# Side-chain swaps in a nanobody against a diguanylate cyclase

The target is a diguanylate cyclase from *Pseudoalteromonas espejiana*, possibly just one domain of it: MECGDDLAIILIDIDHFKLFNDRYGHVEGDLCLYNVAQAIACTVSRTEDFVARYGGEEFVVLLPQTDKQGALFIAEHIQKAIEELQIPHADSFTGYLTLSMGINAINKDVECAQKDFIKAADSALYYSKRQGRNCLALS

The starting nanobody, numbered sequentially along the chain: QVQLQESGGGLVQAGGSLRLSCVASGRSISEDIVVWFRQAPGKERKFVAAILDGDTNYAESVKGRFTISRDNAKNTVHLQMNSLKPEDTAVYYCHSIDLGEKEHYWGKGTQVTVSS

Modelled complex:
């Protein structure tokens, strides 16, 4: 297996989504998930880029031929797109729905053991939540 | 132990077709993102196609010619390659991303050679 594949991943959670559902109901929660999914997909525009929901409020973005800096650029645009939706969330400190994100990329010129590719992005996501949410972290 | 095994490669004339398979053992890949990459001699590994559930994406260079699909009953992902060109010559790898366990796996590759 060759090391250094050009592949980046962004793991995304909706902040305080259980509280959102508790306050607004599951019908509004489902609409929220749909609108967030659409905003992410519109931001991630290359034909080879892949956006999917993979848990209740978790999303994944897979960015072929993209390094960490390119992934950071995309993640920042996703954050802005969600901000522009202005989805009300009374239990969020901003009053609006926000996301937390964790980012990693396969490093094509480093040690070939890339077993931590997904786990590093997941750890970065966990860190961003512990920093107060509504942010993103690089691994 | 999880293993991915590619098959279906070989030598084919330009304009021909091949069907690659990526068979997983040790776990189900039905919930994974499965990606085909290819690597030509002396070049970087490049994205070809990806599938998650029914959602698919393709590199621009193969769109309309290649089709990715999955057969969950056989724990297999296929890449149907039509209208092959010499520039499609490469080793093709499958890559499976397990979002639940936060793991990923690579196959060992299968050679595709397209002669003019």
């Amino acid at each position: 297996m060759e090391c250094g594949d050009d592949l980046a991943i962004i793991l995304i959670d909706i902040d305080h989504f259980k509280l959102f559902n508790d306050r607004y109901g599951h019908v509004e929660g489902d609409l929220c998930l749909y609108n967030v999914a659409q905003a992410i997909a519109c931001t991630v525009s290359r034909t080879e880029d892949f956006v999917a929901r993979y848990g209740g409020e978790e999303f994944v973005v897979l960015l072929p031929q993209t390094d960490k800096q390119g992934a950071l650029f995309i993640a920042e645009h996703i954050q802005k797109a969600i901000e522009e939706l202005q989805i009300p969330h009374a239990d969020s400190f901003t009053g609006y729905l926000t996301l937390s994100m964790g980012i990693n990329a396969i490093n094509k010129d480093v040690e070939c053991a890339q077993k931590d590719f997904i786990k590093a992005a997941d750890s970065a996501l966990y860190y961003s939540k512990r920093q107060g949410r509504n942010c993103l972290a690089l691994s | 132990q999880v293993q991915l095994q590619e098959s279906g490669g070989g030598l084919v004339q330009a304009g021909g077709s091949l069907r690659l398979s990526c068979v997983a053992s040790g776990r189900s890949i039905s919930e994974d993102i499965v990606v085909w990459f290819r690597q030509a001699p002396g070049k970087e590994r490049k994205f070809v196609a990806a599938i998650l559930d029914g959602d698919t994406n393709y590199a621009e260079s193969v769109k309309g010619r290649f089709t990715i699909s999955r057969d969950n009953a056989k724990n297999t992902v296929h890449l149907q390659m039509n209208s092959l060109k010499p520039e499609d010559t490469a080793v093709y790898y499958c890559h499976s991303i397990d979002l639940g366990e936060k793991e990923h796996y690579w196959g060992k590759g299968t050679q595709v050679t397209v002669s003019s």

Nothing here is measured at the bench; the structures and all effects on binding are computed predictions.

## L52→A/Y58→T/K102→Q

L52→A/Y58→T/K102→Q is strongly disfavored by the calculation, and the starting design remains the incumbent. Originally, L52 in CDR2 rests on target F50, its neighbor Y58 grazes target T47 and E48, and K102 in CDR3 lies against target I118, K119 and D122. The mutant cannot be placed reliably, so blame is hard to assign.

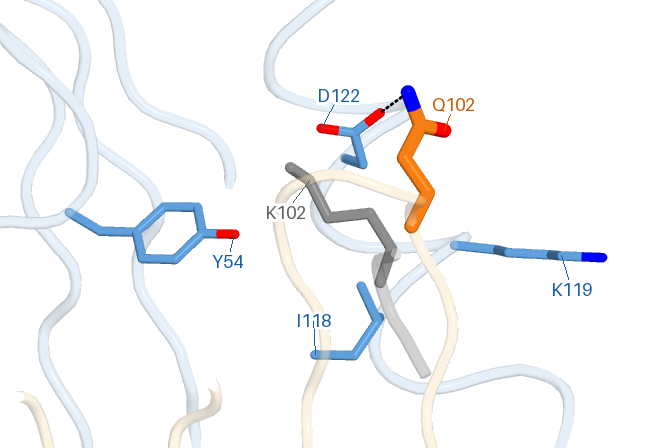
K102→Q near target I118, K119 and D122, with the old side chain gray, the new one orange and target residues blue. The close-ups each come from a single predicted structure, whose polar contacts are dashed; a bond that most other predictions lack is treated as absent in the text.

## T56→I/N57→K/H104→Y

T56→I/N57→K/H104→Y is predicted to boost binding greatly and becomes the incumbent. In CDR2, K57 keeps contact with target F50 but gives up the asparagine's hydrogen bonds to the target's T47–D49 backbone; position 56 stays off the interface. In CDR3, Y104 trades the histidine's backbone hydrogen bond to target Q114 for packing against target I106, while keeping F117. Framework W106 gains target Q114 and K115, which the histidine used to touch. Better aromatic packing may outweigh the lost hydrogen bonds, though no swap is isolated.

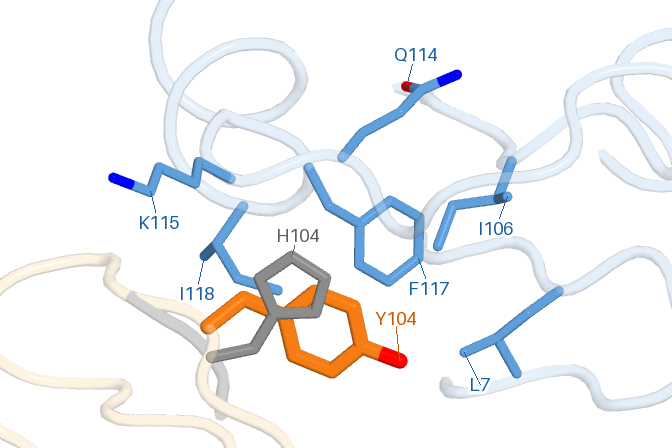
H104→Y among target I106, Q114, K115, F117 and I118.

## D55→V/L99→F/Y104→H

D55→V/L99→F/Y104→H badly underperforms the incumbent in silico and yields no dependable pose. It alters three contacts at once: D55 on target F50, L99 in CDR3 on target Y54 and V60, and Y104 on target I106 and F117. Any of them could be responsible.

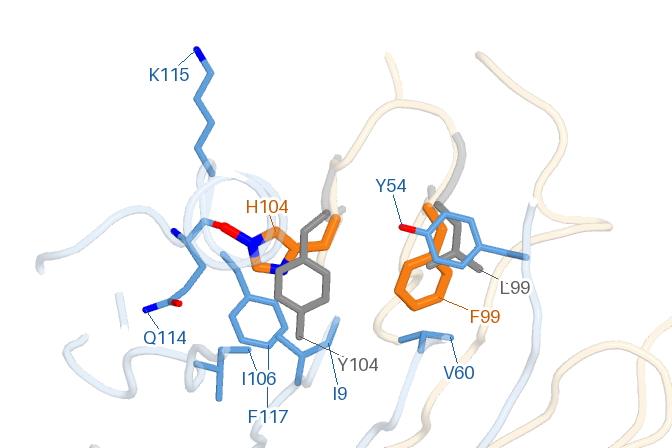
Y104→H and L99→F with target Y54, V60, I106 and F117.

## L52→W/L99→Y

The calculation heavily disfavors L52→W/L99→Y. The leucines that cover target F50 and the target's Y54/V60 patch both become larger, stiffer aromatics. Crowding is plausible, but the placement is too uncertain to show it.

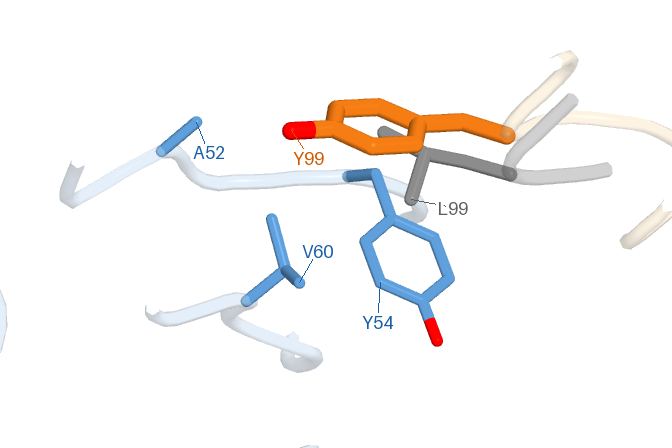
L99→Y beside target A52, Y54 and V60.

## K57→Y/Y104→M

K57→Y/Y104→M is predicted to diminish binding sharply. Y57 still meets target F50, while M104 touches target F117 and I118 but leaves I106. The whole nanobody shifts: framework F37 moves from target L7 to L62 and P64, V35 picks up target F50, and L52 and F47 lose their holds on target F50 and P64, respectively. The new contacts apparently do not repay the old ones.

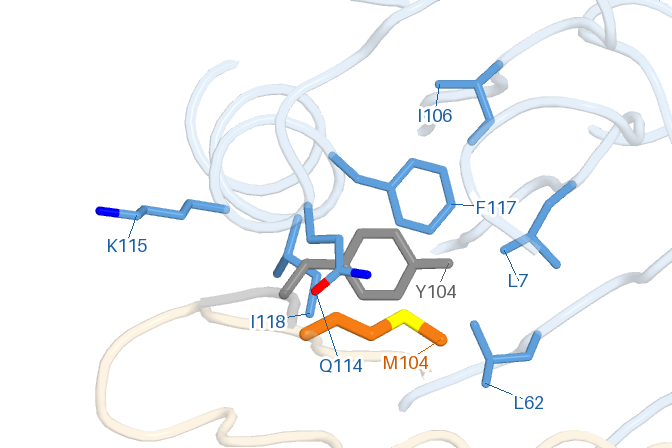
Y104→M near target I106, F117 and I118.

## S28→D/Y104→H

S28→D/Y104→H underperforms in silico, and the incumbent stays. Position 28 in CDR1 has no lasting contact in either form. H104 recovers its hydrogen bond to the backbone of target Q114 but misses I106, and binder W106 loses target A113 and K115. This is the nearest thing to a direct comparison at 104, and it suggests that the packing around tyrosine is worth more than the hydrogen bond.

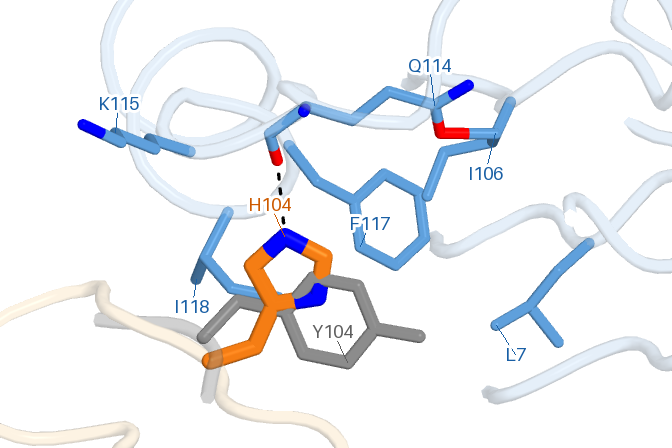
Y104→H with target I106, Q114, K115 and F117.

## K102→W/Y104→L

K102→W/Y104→L is predicted to be severely damaging. In the incumbent, K102 forms a salt bridge with target D122. Tryptophan reaches further, to target L11 and N104, but cannot pair charges, and the neighboring bridge from binder E103 to target K119 also disappears. L104 keeps target I106 but loses F117, while binder W106 lets go of target K115. Both the lost ion pairs and the lost ring contact may contribute.

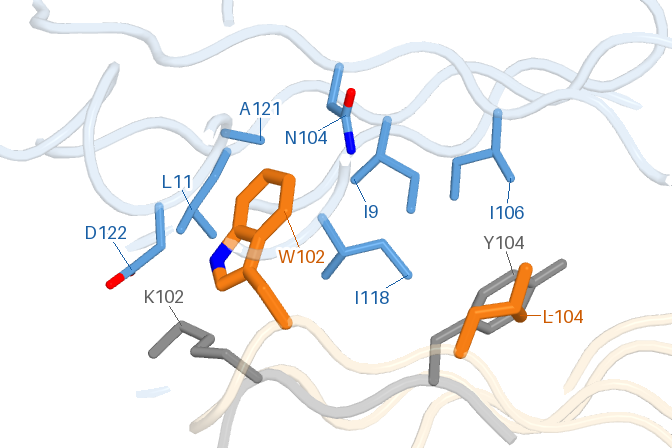
K102→W and Y104→L amid target L11, N104, I106, I118 and D122.

## E31→D/I97→M

E31→D/I97→M is favored by the calculation and takes over as incumbent. Position 31 in CDR1 stays clear of the target. M97 in CDR3 touches the same target L62 and I118 as isoleucine did, but binder L99 now reaches target I118 and Y104 reaches target Q114, while W106 loses target A113. An unbranched, flexible methionine may let the loop settle better, though the two swaps are not separated.

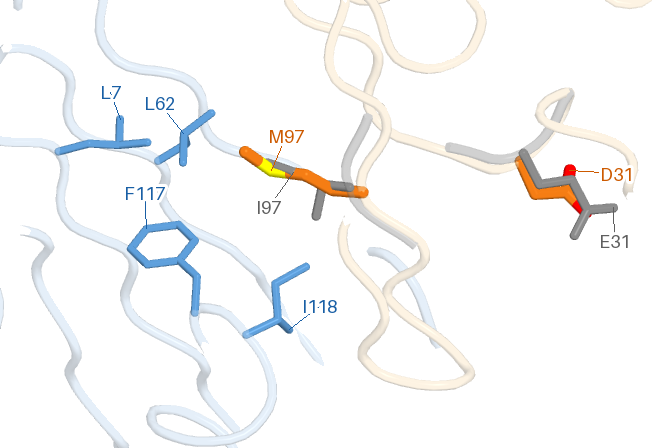
I97→M and E31→D, with target L7, L62, F117 and I118.

## I33→T/E103→S/Y104→H

With I33→T/E103→S/Y104→H, predicted binding falls steeply and no credible pose emerges. I33 in CDR1 had covered target F50 and V60, and threonine is smaller and more polar. Serine cannot reproduce the salt bridge from E103 to target K119, and the tyrosine at 104 goes too. Each is a plausible cost.

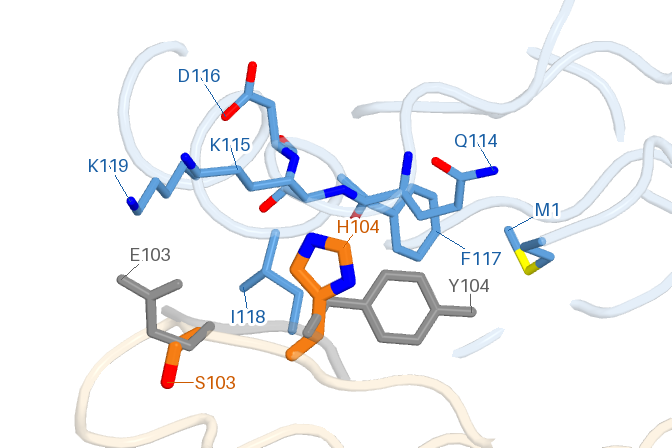
Y104→H and E103→S, laid onto the incumbent's pose, near target Q114, F117 and K119.

## I33→K/L52→W

I33→K/L52→W fares far worse than the incumbent in silico. Both original residues lean on target F50, and the mutant brings a charge and a bulky ring to that greasy surface. This looks like a poor chemical match, but there is no trustworthy pose to confirm it.

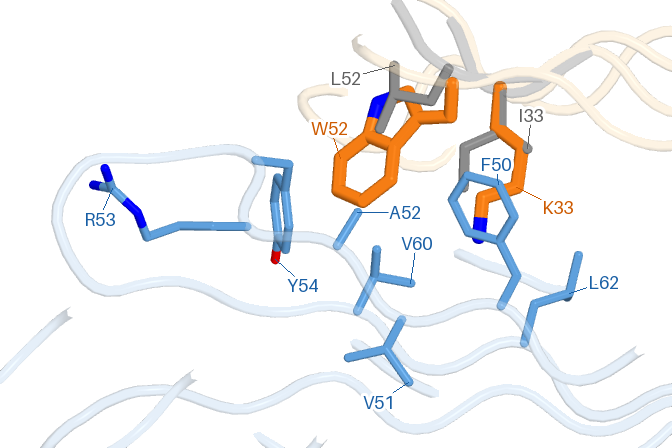
I33→K and L52→W, overlaid on the incumbent's pose, around target F50, V60 and L62.

## L99→I/K102→L

Binding is predicted to diminish greatly with L99→I/K102→L. I99 retains target Y54, V60 and I118. L102, however, loses target I118 and the salt bridge to D122; binder E103 again parts from target K119, and framework R45 leaves target G4. The contacts point to the missing lysine, although branching at 99 could also matter.

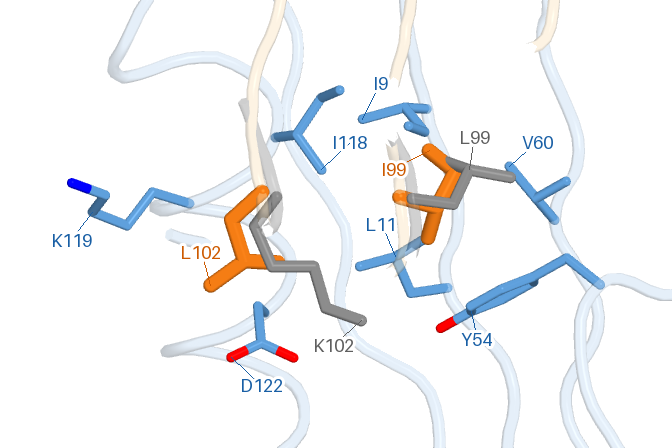
L99→I and K102→L with target Y54, V60, I118, K119 and D122.

## A50→F/I51→V/L99→A

A50→F/I51→V/L99→A is strongly disfavored by the calculation, which finds no convincing placement. Binder A50 in CDR2 sits against the target's own F50, where a second ring may not fit, while I51 only brushes that residue. Alanine at 99 is probably too short to span target Y54, V60 and I118.

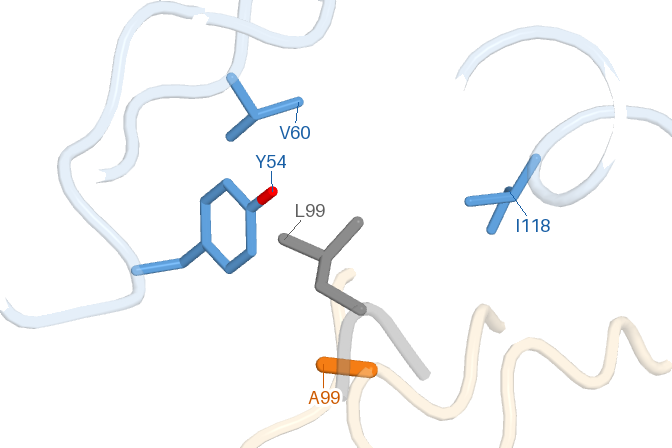
L99→A, superposed on the incumbent's pose, facing target Y54, V60 and I118.

## L52→A/M97→I

L52→A/M97→I underperforms by a wide margin in silico. A52 no longer reaches target F50. I97 keeps target L62 and I118, but binder I33, R45 and W106 lose target V60, G4 and K115, respectively. A new backbone hydrogen bond between R45 and target Q65, and Y104 touching target L7, seem not to compensate. Uncovering F50 likely adds to any cost of giving up methionine.

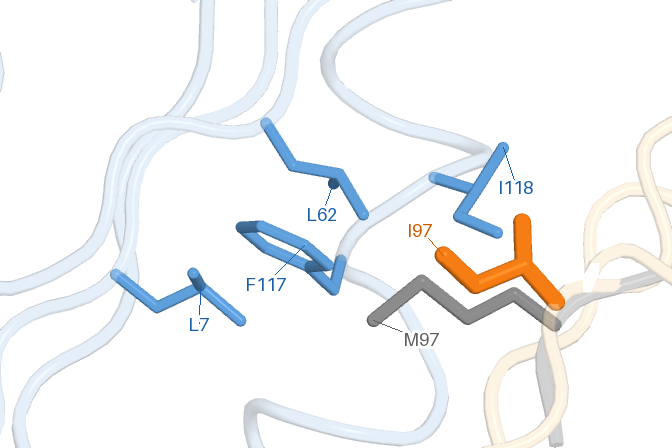
M97→I beside target L7, L62, F117 and I118.

## I33→L/A59→L

I33→L/A59→L is predicted to be advantageous and becomes the incumbent. L33 keeps target F50 but drops V60, and position 59 in CDR2 makes no stable contact before or after. Binder D55 gains target A52 and W106 regains target A113, while Y104 loses target Q114. These small exchanges do not clearly explain the gain.

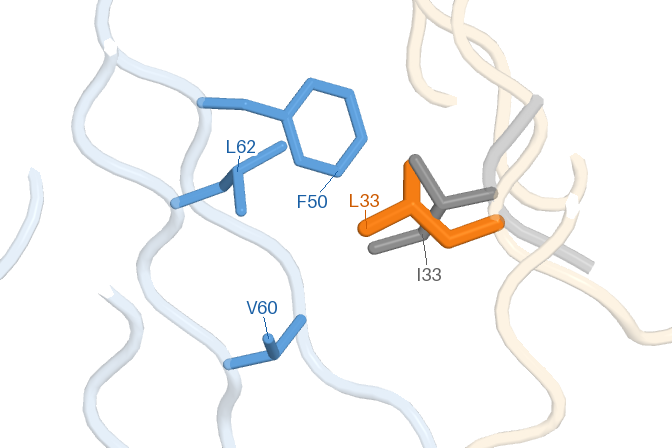
I33→L near target F50, V60 and L62.

## K102→Y/Y104→R

K102→Y/Y104→R is predicted to be highly damaging. Y102 preserves the lysine's packing and hydrogen bonds to target D122, but that salt bridge is gone, as is the one between binder E103 and target K119. R104 touches target F117 and bonds to the Q114 backbone. Binder F37 and W106 lose target L7 and A113, while R45 and L52 gain target D5 and A52. A neutral hydrogen bond appears to be a poor substitute for the ion pair, though the arginine may share the blame.

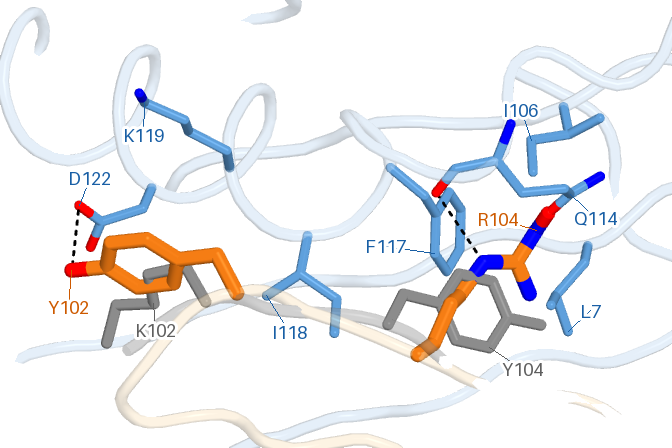
K102→Y and Y104→R with target Q114, F117, I118, K119 and D122.

## The resulting nanobody

The best design overall carries E31→D/I33→L/T56→I/N57→K/A59→L/I97→M/H104→Y. It far outperforms the start in silico, with a confidently modelled interface.

Its sequence: QVQLQESGGGLVQAGGSLRLSCVASGRSISDDLVVWFRQAPGKERKFVAAILDGDIKYLESVKGRFTISRDNAKNTVHLQMNSLKPEDTAVYYCHSMDLGEKEYYWGKGTQVTVSS

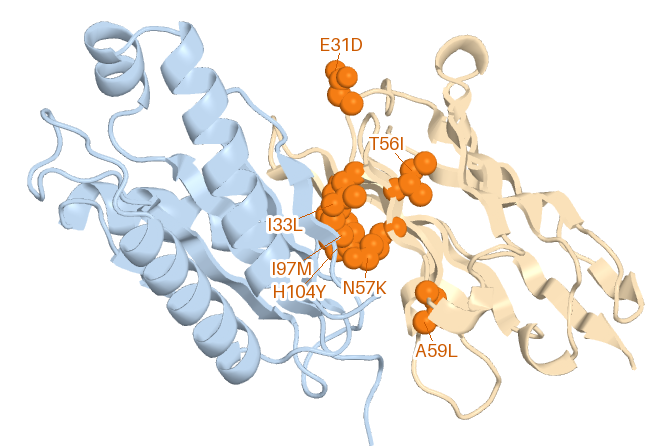
The final complex, target pale blue and binder pale orange, with side chains that differ from the start as orange spheres.

## What this target wants

The predictions favor a close, largely aliphatic cover for target F50: leucine at binder positions 33 and 52 and a small alanine at 50, with D55 and K57 alongside. They favor M97 and L99 over the hydrophobic surface formed by target Y54, V60, L62 and I118. Tyrosine is preferred at 104, against target F117, with W106 on the target's A113–K115 loop. Framework F37 and F47 add packing on target L7 and on E48 and P64.

At the target helix, the calculation favors complementary charges: binder K102 for D122 and E103 for K119. Every mutant that replaces K102 is disfavored, and wherever its pose is readable, both bridges are missing.

The predictions argue against neutralizing that pair, shrinking or enlarging L52 or L99, putting polar residues at 33, or replacing Y104. Since swaps always come in groups, these preferences are inferences, and the evidence is weakest for the retained D31, I56 and L59, which make no lasting contact with the target.